A lone histidine, near the end of a helix, marked the site where a nanobody was modelled against SH3 domain-binding glutamic acid-rich-like protein 3 isoform X2 from Bufo.

Target sequence: MAGNLTFYMTSVTSSRETKSQQNEIKRILDSHGITYDSVDISIDKCLLDKMREKAGNPSAVPPQLFRGEKCIGF

Starting nanobody: QVQLQESGGGLVQAGGSLRLSCAVSGSISSFLALDWYRQAPGKQRELVASLFDGVETNYADSVKGRFTITRDNAKNTVYLQMNSLKPEDTAVYYCHALRLLGGGTLRPDHYWGQGTQVTVSS

Structure prediction before any mutation:
């Protein structure tokens, strides 16, 4: 029924805000029983570039959430 | 300011049915999740039913097959149809909505209704 969700995140960050937001979104997805793929952009710059391409925003930063190519949130 | 208003609670005999409604101010389609929670006396609040991203529904095991969450976008209303009610379903039922606000970094906003009492007598 639903398309696959992809959660872009970074495991390497000095930002408390980024860590907090990523944890909260993960908690929300998990508590609602949602299946999703996590993509850690810190592993490879290609992943960061792909996230930004999907967002249509070269300044986009994690966390970001997509269903297929559609950005979720606003 | 988003407001959620529950209605439809009451007293019903075991085996009966009730339909709860949650009227949402503003556009219901803007929310990532629309949920029903419940809290029985002396227990923690638990997720009962969820409609996620308009397409995914999930239910607590204890209500699966008996409860159905739906929405009506035109009326900005979320429903919980509760069938085959049991005394164990007695609780205050809360409507909950979740929105992710963009603007660079996603920010979850949570909205709760005031609750409506459901009492199931044996």
């Amino acid at each position: 029924m639903a398309g696959n969700l992809t959660f872009y995140m970074t495991s390497v960050t000095s930002s408390r805000e980024t860590k907090s937001q990523q944890n909260e979104i993960k908690r929300i997805l998990d508590s609602h029983g949602i299946t999703y793929d996590s993509v850690d952009i810190s592993i490879d710059k290609c992943l960061l570039d792909k996230m930004r391409e999907k967002a249509g925003n070269p300044s986009a930063v994690p966390p970001q959430l997509f269903r297929g190519e559609k950005c979720i949130g606003f | 300011q988003v407001q959620l208003q529950e209605s439809g609670g009451g007293l019903v005999q075991a085996g009966g049915s009730l339909r709860l409604s949650c009227a949402v101010s503003g556009s219901i389609s803007s929310f990532l999740a629309l949920d029903w929670y419940r809290q029985a006396p002396g227990k923690q609040r638990e997720l009962v039913a969820s409609l996620f991203d308009g397409v995914e529904t999930n239910y607590a095991d204890s209500v699966k097959g008996r409860f159905t969450i739906t929405r009506d976008n035109a009326k900005n209303t979320v429903y919980l149809q509760m069938n085959s009610l049991k005394p164990e379903d007695t609780a205050v039922y809360y409507c909950h909505a979740l929105r992710l606000l963009g603007g660079g970094t996603l920010r979850p906003d949570h909205y709760w209704g005031q609750g409506t009492q459901v009492t199931v007598s044996s």

All structures and binding effects here were computed, not measured. Numbering runs sequentially along each chain, without an antibody scheme, and mutations always belong to the binder.

## Variant 1: positions 30 and 99

Isoleucine went in place of Ser30 and tryptophan in place of Arg99; neither original residue touched the target steadily. The variant was predicted to bind about as tightly as the starting design, which remained the running best. The replacements also made no lasting contact, probably explaining the tie.

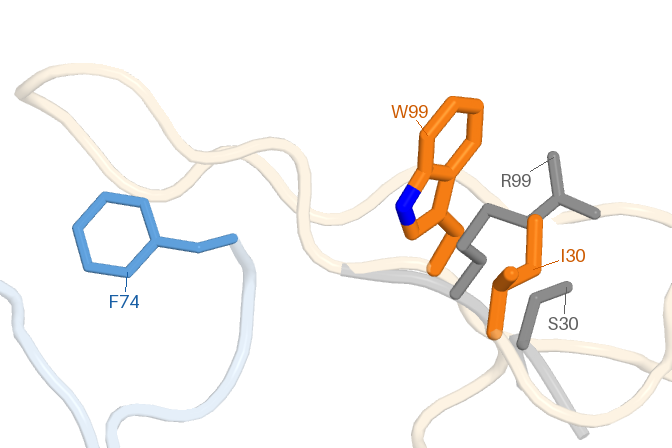
Isoleucine in place of Ser30 and tryptophan in place of Arg99, with target Phe74 (old side chains gray, new orange, target blue). In every panel, a dashed line is a polar contact in that particular model; only those that persist from model to model count as bonds in the text.

## Variant 2: positions 32 and 106

Phenylalanine went in place of both Leu32, which touched target Ile72, and Leu106, nestled among target Ile25, Pro63, Gln64 and Leu65. The modelled complex was less stable. No reliable pose emerged, so crowding by the rings was only a guess.

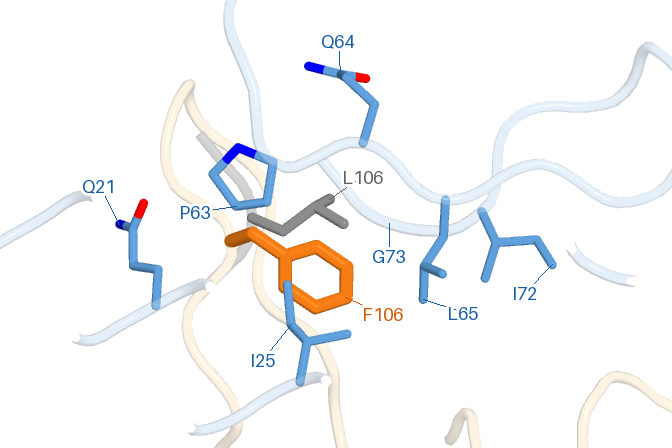
Phenylalanine in place of Leu106, with target Ile25, Pro63 and Leu65.

## Variant 3: positions 98 and 100

This variant had isoleucine in place of Leu98, which touched target Ile28, and asparagine in place of Leu100, whose backbone hydrogen-bonded to that of target Phe74. Predicted binding went up, and both mutations were kept. Ile98 preserved its contact, while Asn100 hydrogen-bonded to the backbone of target Gly73. An amide plausibly suited that loop, although neither mutation was tested alone.

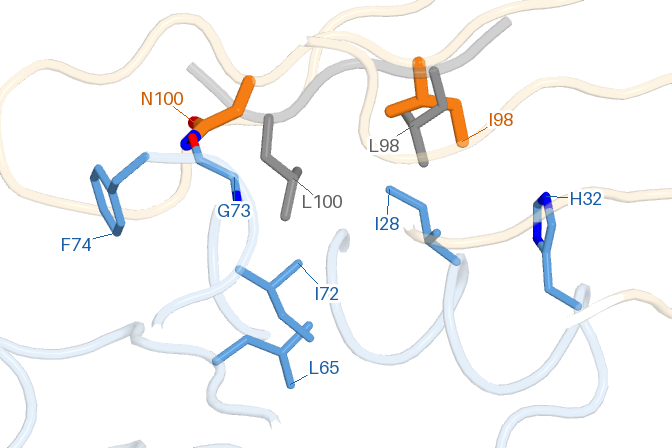
Isoleucine in place of Leu98 and asparagine in place of Leu100, with target Ile28, Gly73 and Phe74.

## Variant 4: positions 52 and 100

Glycine went in place of Phe52, which covered target Leu29, Ile34 and Leu65, and serine in place of Asn100, the partner of target Gly73. This variant was expected to bind more weakly than the running best. The pose shifted, Gly52 merely grazed the target, and Ser100 met target Phe74 without the former hydrogen bond. Lost hydrophobic burial probably contributed.

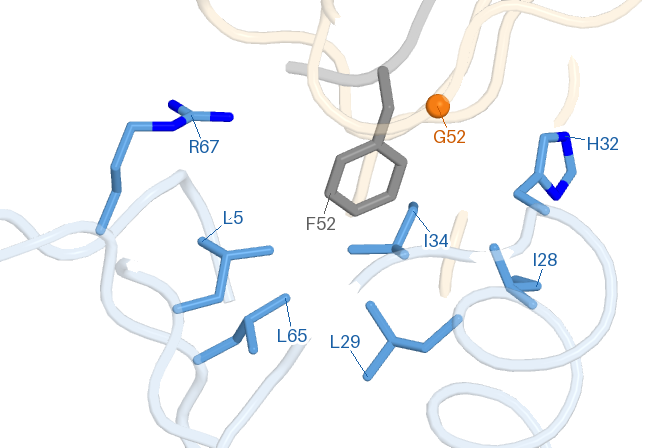
Glycine in place of Phe52, with target Leu29, Ile34 and Leu65.

## Variant 5: positions 35 and 53

Leucine went in place of Asp35, hydrogen-bonded to target His32, and tyrosine in place of Asp53, salt-bridged to target Arg67. The complex showed severely impaired predicted binding. Removing two polar partners might explain this, but no trustworthy pose was available to check.

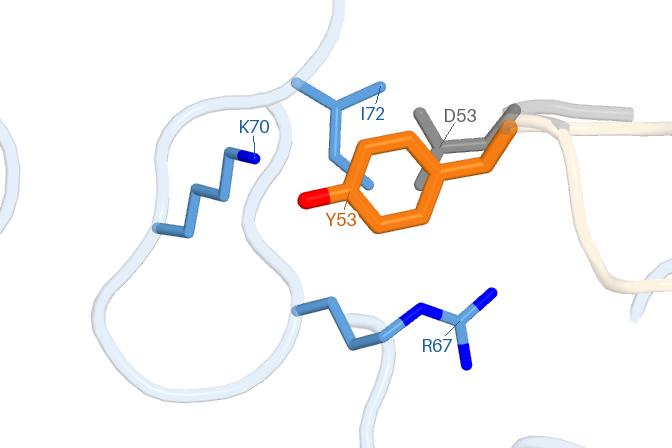
Tyrosine in place of Asp53, with target Arg67, Lys70 and Ile72.

## Variant 6: positions 101 and 104

Next came valine in place of Leu101, which had no steady contact, and arginine in place of Gly104, whose backbone hydrogen-bonded to target Gln64. The computed call was that binding was up, making this the running best.

Val101 stayed uninvolved, but Arg104 lay along target Ser59 and Val61, hydrogen-bonding to both backbones. Binder Thr105 gained bonds to the same loop, and Asp53 added a salt bridge to target Lys70. This richer polar network probably helped.

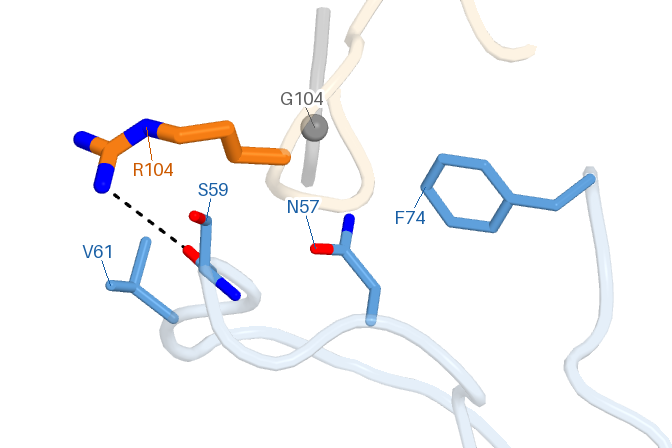
Arginine in place of Gly104, with target Ser59 and Val61.

## Variant 7: positions 53 and 105

Glutamate went in place of Asp53, which bridged target Arg67 and Lys70, and glycine in place of Thr105, hydrogen-bonded to the target backbone from Val61 to Pro63. The variant was predicted to bind far less tightly than the running best. Glu53 kept only the Arg67 bridge, and the Gly105 backbone bonded instead to target Gln21 and Phe74. Either rearrangement could have been costly.

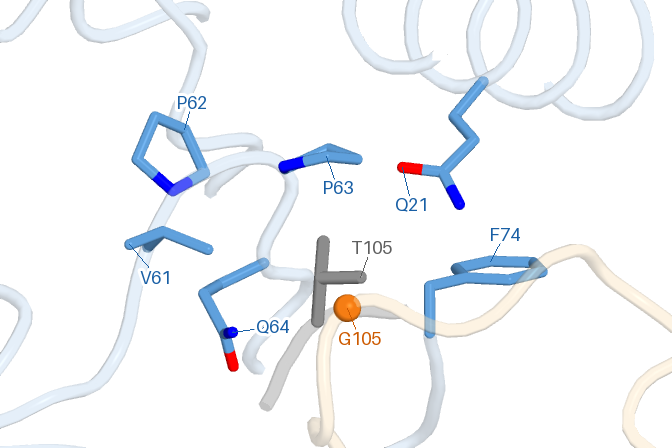
Glycine in place of Thr105, with target Gln21, Val61, Pro62 and Pro63.

## Variant 8: positions 53 and 55

Glutamate in place of the doubly bridged Asp53 now accompanied tyrosine in place of Val55, which grazed target Arg67. The modelled complex was less stable. Tyr55 touched target Ala2 and hydrogen-bonded to Arg67, apparently too little to offset the lost bridge to target Lys70.

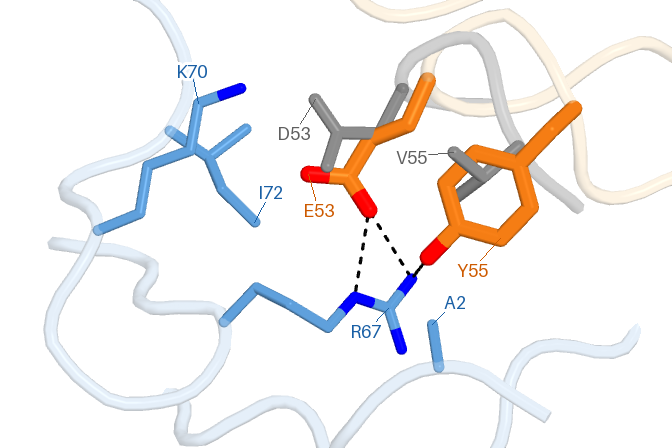
Glutamate in place of Asp53 and tyrosine in place of Val55, with target Ala2, Arg67 and Lys70.

## Variant 9: positions 55 and 105

Tyrosine went in place of Val55, beside target Arg67, and glycine in place of Thr105, which held the target's Val61–Pro63 backbone. Predicted binding fell sharply. Tyr55 again engaged target Ala2 and Arg67, but Gly105 only brushed target Gln21, and binder Asp53 lost target Lys70. These polar losses probably outweighed the gains.

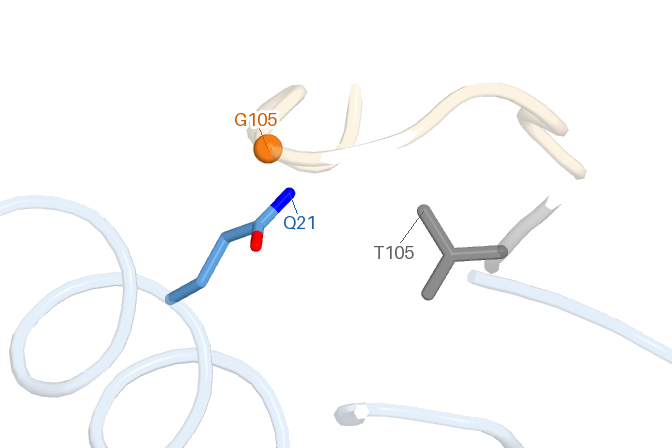
Glycine in place of Thr105, with target Gln21 and the old binder overlaid on the new pose.

## Variant 10: positions 53 and 56

Glutamate went in place of Asp53, paired with target Arg67 and Lys70, and asparagine in place of Glu56, which also bridged Arg67 and touched target Ile34. This variant was expected to bind about as tightly as the running best and was not adopted. Glu53 held both bridges, while Asn56 touched Ile34 and hydrogen-bonded to Arg67, seemingly preserving enough of the network.

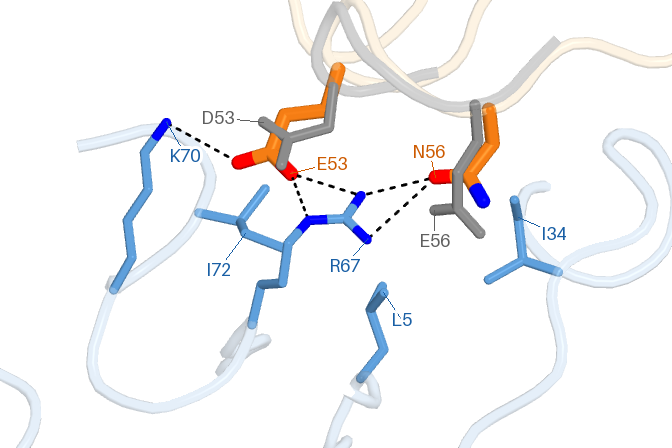
Glutamate in place of Asp53 and asparagine in place of Glu56, with target Ile34, Arg67 and Lys70.

## Variant 11: positions 28 and 53

Leucine went in place of the binder's Ile28, which lacked steady contacts, and glutamate in place of the doubly bridged Asp53. The complex showed impaired predicted binding. This time Glu53 kept target Lys70 but lost Arg67, suggesting that the longer acid struggled to hold both.

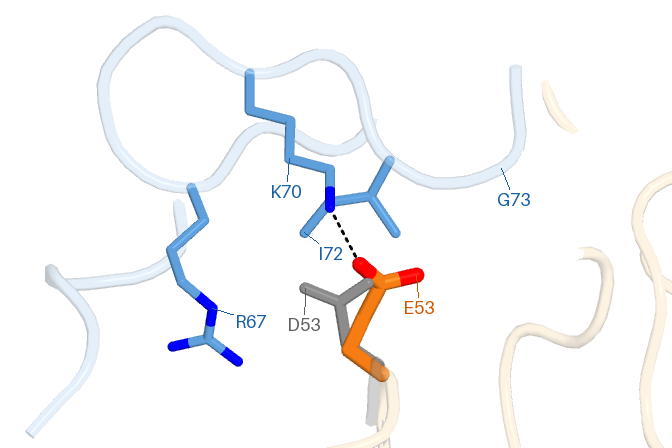
Glutamate in place of Asp53, with target Arg67, Lys70 and Ile72.

## Variant 12: positions 52 and 106

Valine went in place of Phe52, which covered target Leu5, Leu29, His32 and Ile34, and asparagine in place of Leu106, against target Ile25, Leu65 and Phe74. The computed call was a steep drop in binding. No dependable pose emerged, though smaller or more polar side chains would plausibly weaken these hydrophobic patches.

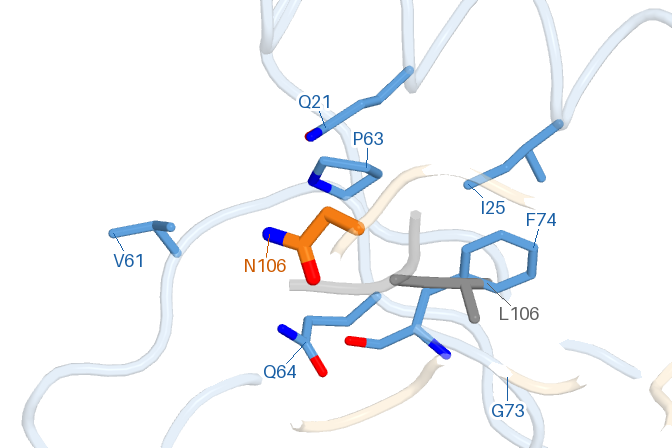
Asparagine in place of Leu106, with target Ile25, Pro63 and Phe74.

## Variant 13: positions 105 and 109

Glycine went in place of Thr105, bonded to the target's Val61–Pro63 backbone, and alanine in place of Asp109, which had no steady contact. The variant was predicted to bind far more tightly and became the running best.

Gly105 only skimmed the target and Ala109 made no lasting contact. Binder Leu32 gained contact with target Ile72, and Leu106 with target Pro63, although Arg104 approached the like-charged target Arg52. These contacts hardly explained so large a gain. Since Gly105 had appeared in two poor variants, Ala109 or the pairing may have favorably reshaped CDR3.

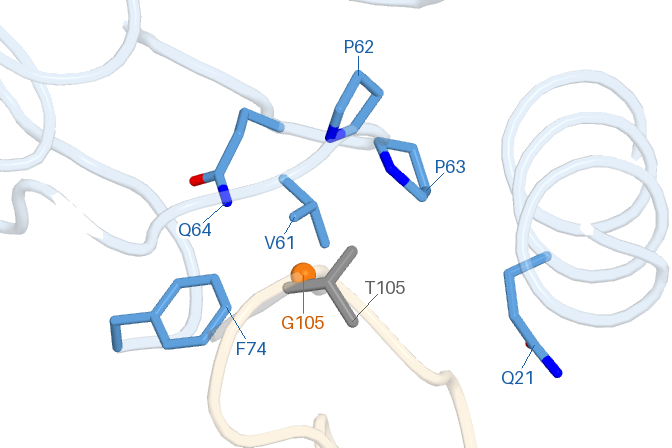
Glycine in place of Thr105, with target Val61, Pro62, Pro63 and Phe74.

## Variant 14: positions 53 and 107

Asparagine went in place of Asp53, paired with target Arg67 and Lys70, and lysine in place of Arg107, paired with target Glu17. The modelled complex was less stable. Asn53 still touched target Ile72, and Lys107 target Gln21, but their salt bridges vanished, the likely cause.

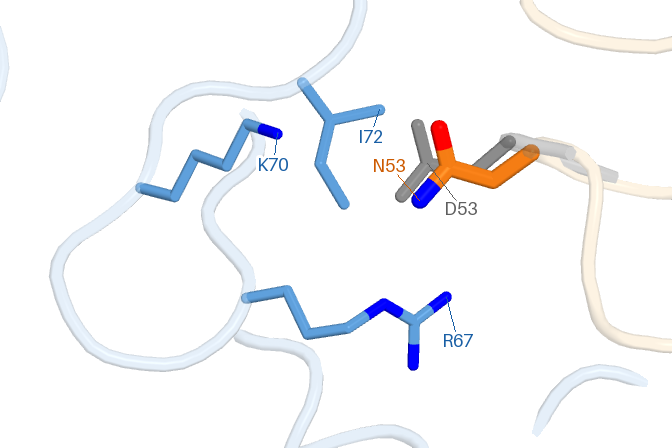
Asparagine in place of Asp53, with target Arg67, Lys70 and Ile72.

## Variant 15: positions 50 and 100

Leucine went in place of both Ser50, against target His32, and Asn100, bonded to target Gly73. Predicted binding went far down. Leu50 still touched His32, while Leu100 met target Ile25, Leu65 and Ile72. Binder Leu106 lost Ile25, hinting at competition for that patch on top of the missing hydrogen bond.

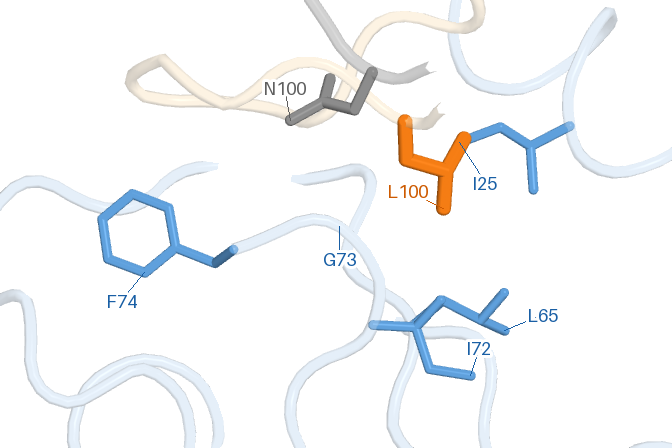
Leucine in place of Asn100, with target Ile25, Leu65 and Ile72.

## Variant 16: positions 100 and 106

Serine went in place of Asn100, bonded to target Gly73, and tyrosine in place of Leu106, seated among target Ile25, Pro63, Gln64, Leu65 and Phe74. This variant was expected to bind much more weakly than the running best. Ser100 lost the hydrogen bond, and Tyr106 retained only Phe74, perhaps being too bulky for leucine's niche.

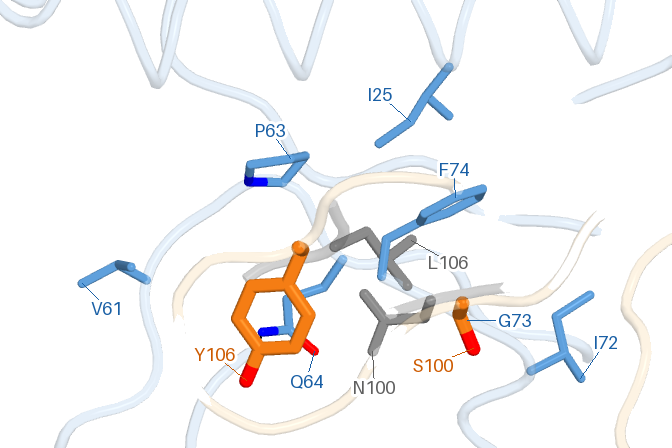
Serine in place of Asn100 and tyrosine in place of Leu106, with target Ile25, Gly73 and Phe74.

## What the predictions favored

Variant 13 was the overall best, predicted to bind far better than the start. It carried Ile98, Asn100, Val101, Arg104, Gly105 and Ala109.

Final sequence: QVQLQESGGGLVQAGGSLRLSCAVSGSISSFLALDWYRQAPGKQRELVASLFDGVETNYADSVKGRFTITRDNAKNTVYLQMNSLKPEDTAVYYCHAIRNVGGRGLRPAHYWGQGTQVTVSS

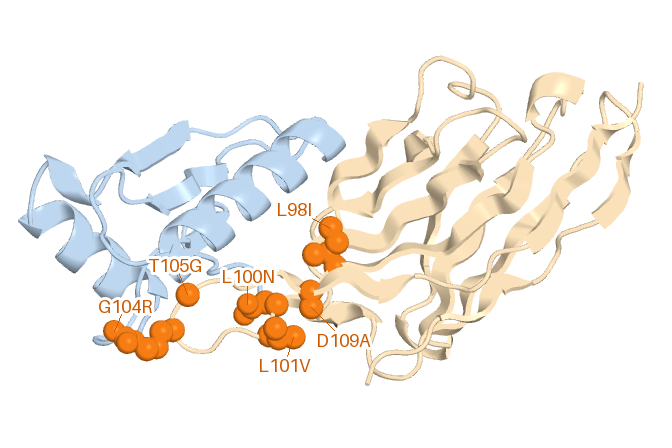
The final complex, with the target pale blue, the binder pale orange and mutated side chains as orange spheres.

Because mutations came in pairs, individual preferences remained inferences. The predictions favored two hydrophobic anchors: an aromatic Phe52 over target Leu29 and Ile34, and an aliphatic Leu106 against target Ile25 and Leu65. Around them, they favored Asp35 at target His32, the short acid Asp53 between target Arg67 and Lys70, and Arg107 opposite target Glu17. Asn100 and Arg104 supplied hydrogen bonds to the target's loop backbones.

The predictions argued against shrinking binder position 52, putting rings or an amide at 106, neutralizing 53, or pairing leucines at 50 and 100. Variants with Glu53 at best broke even, and Gly105 was favored only alongside Ala109.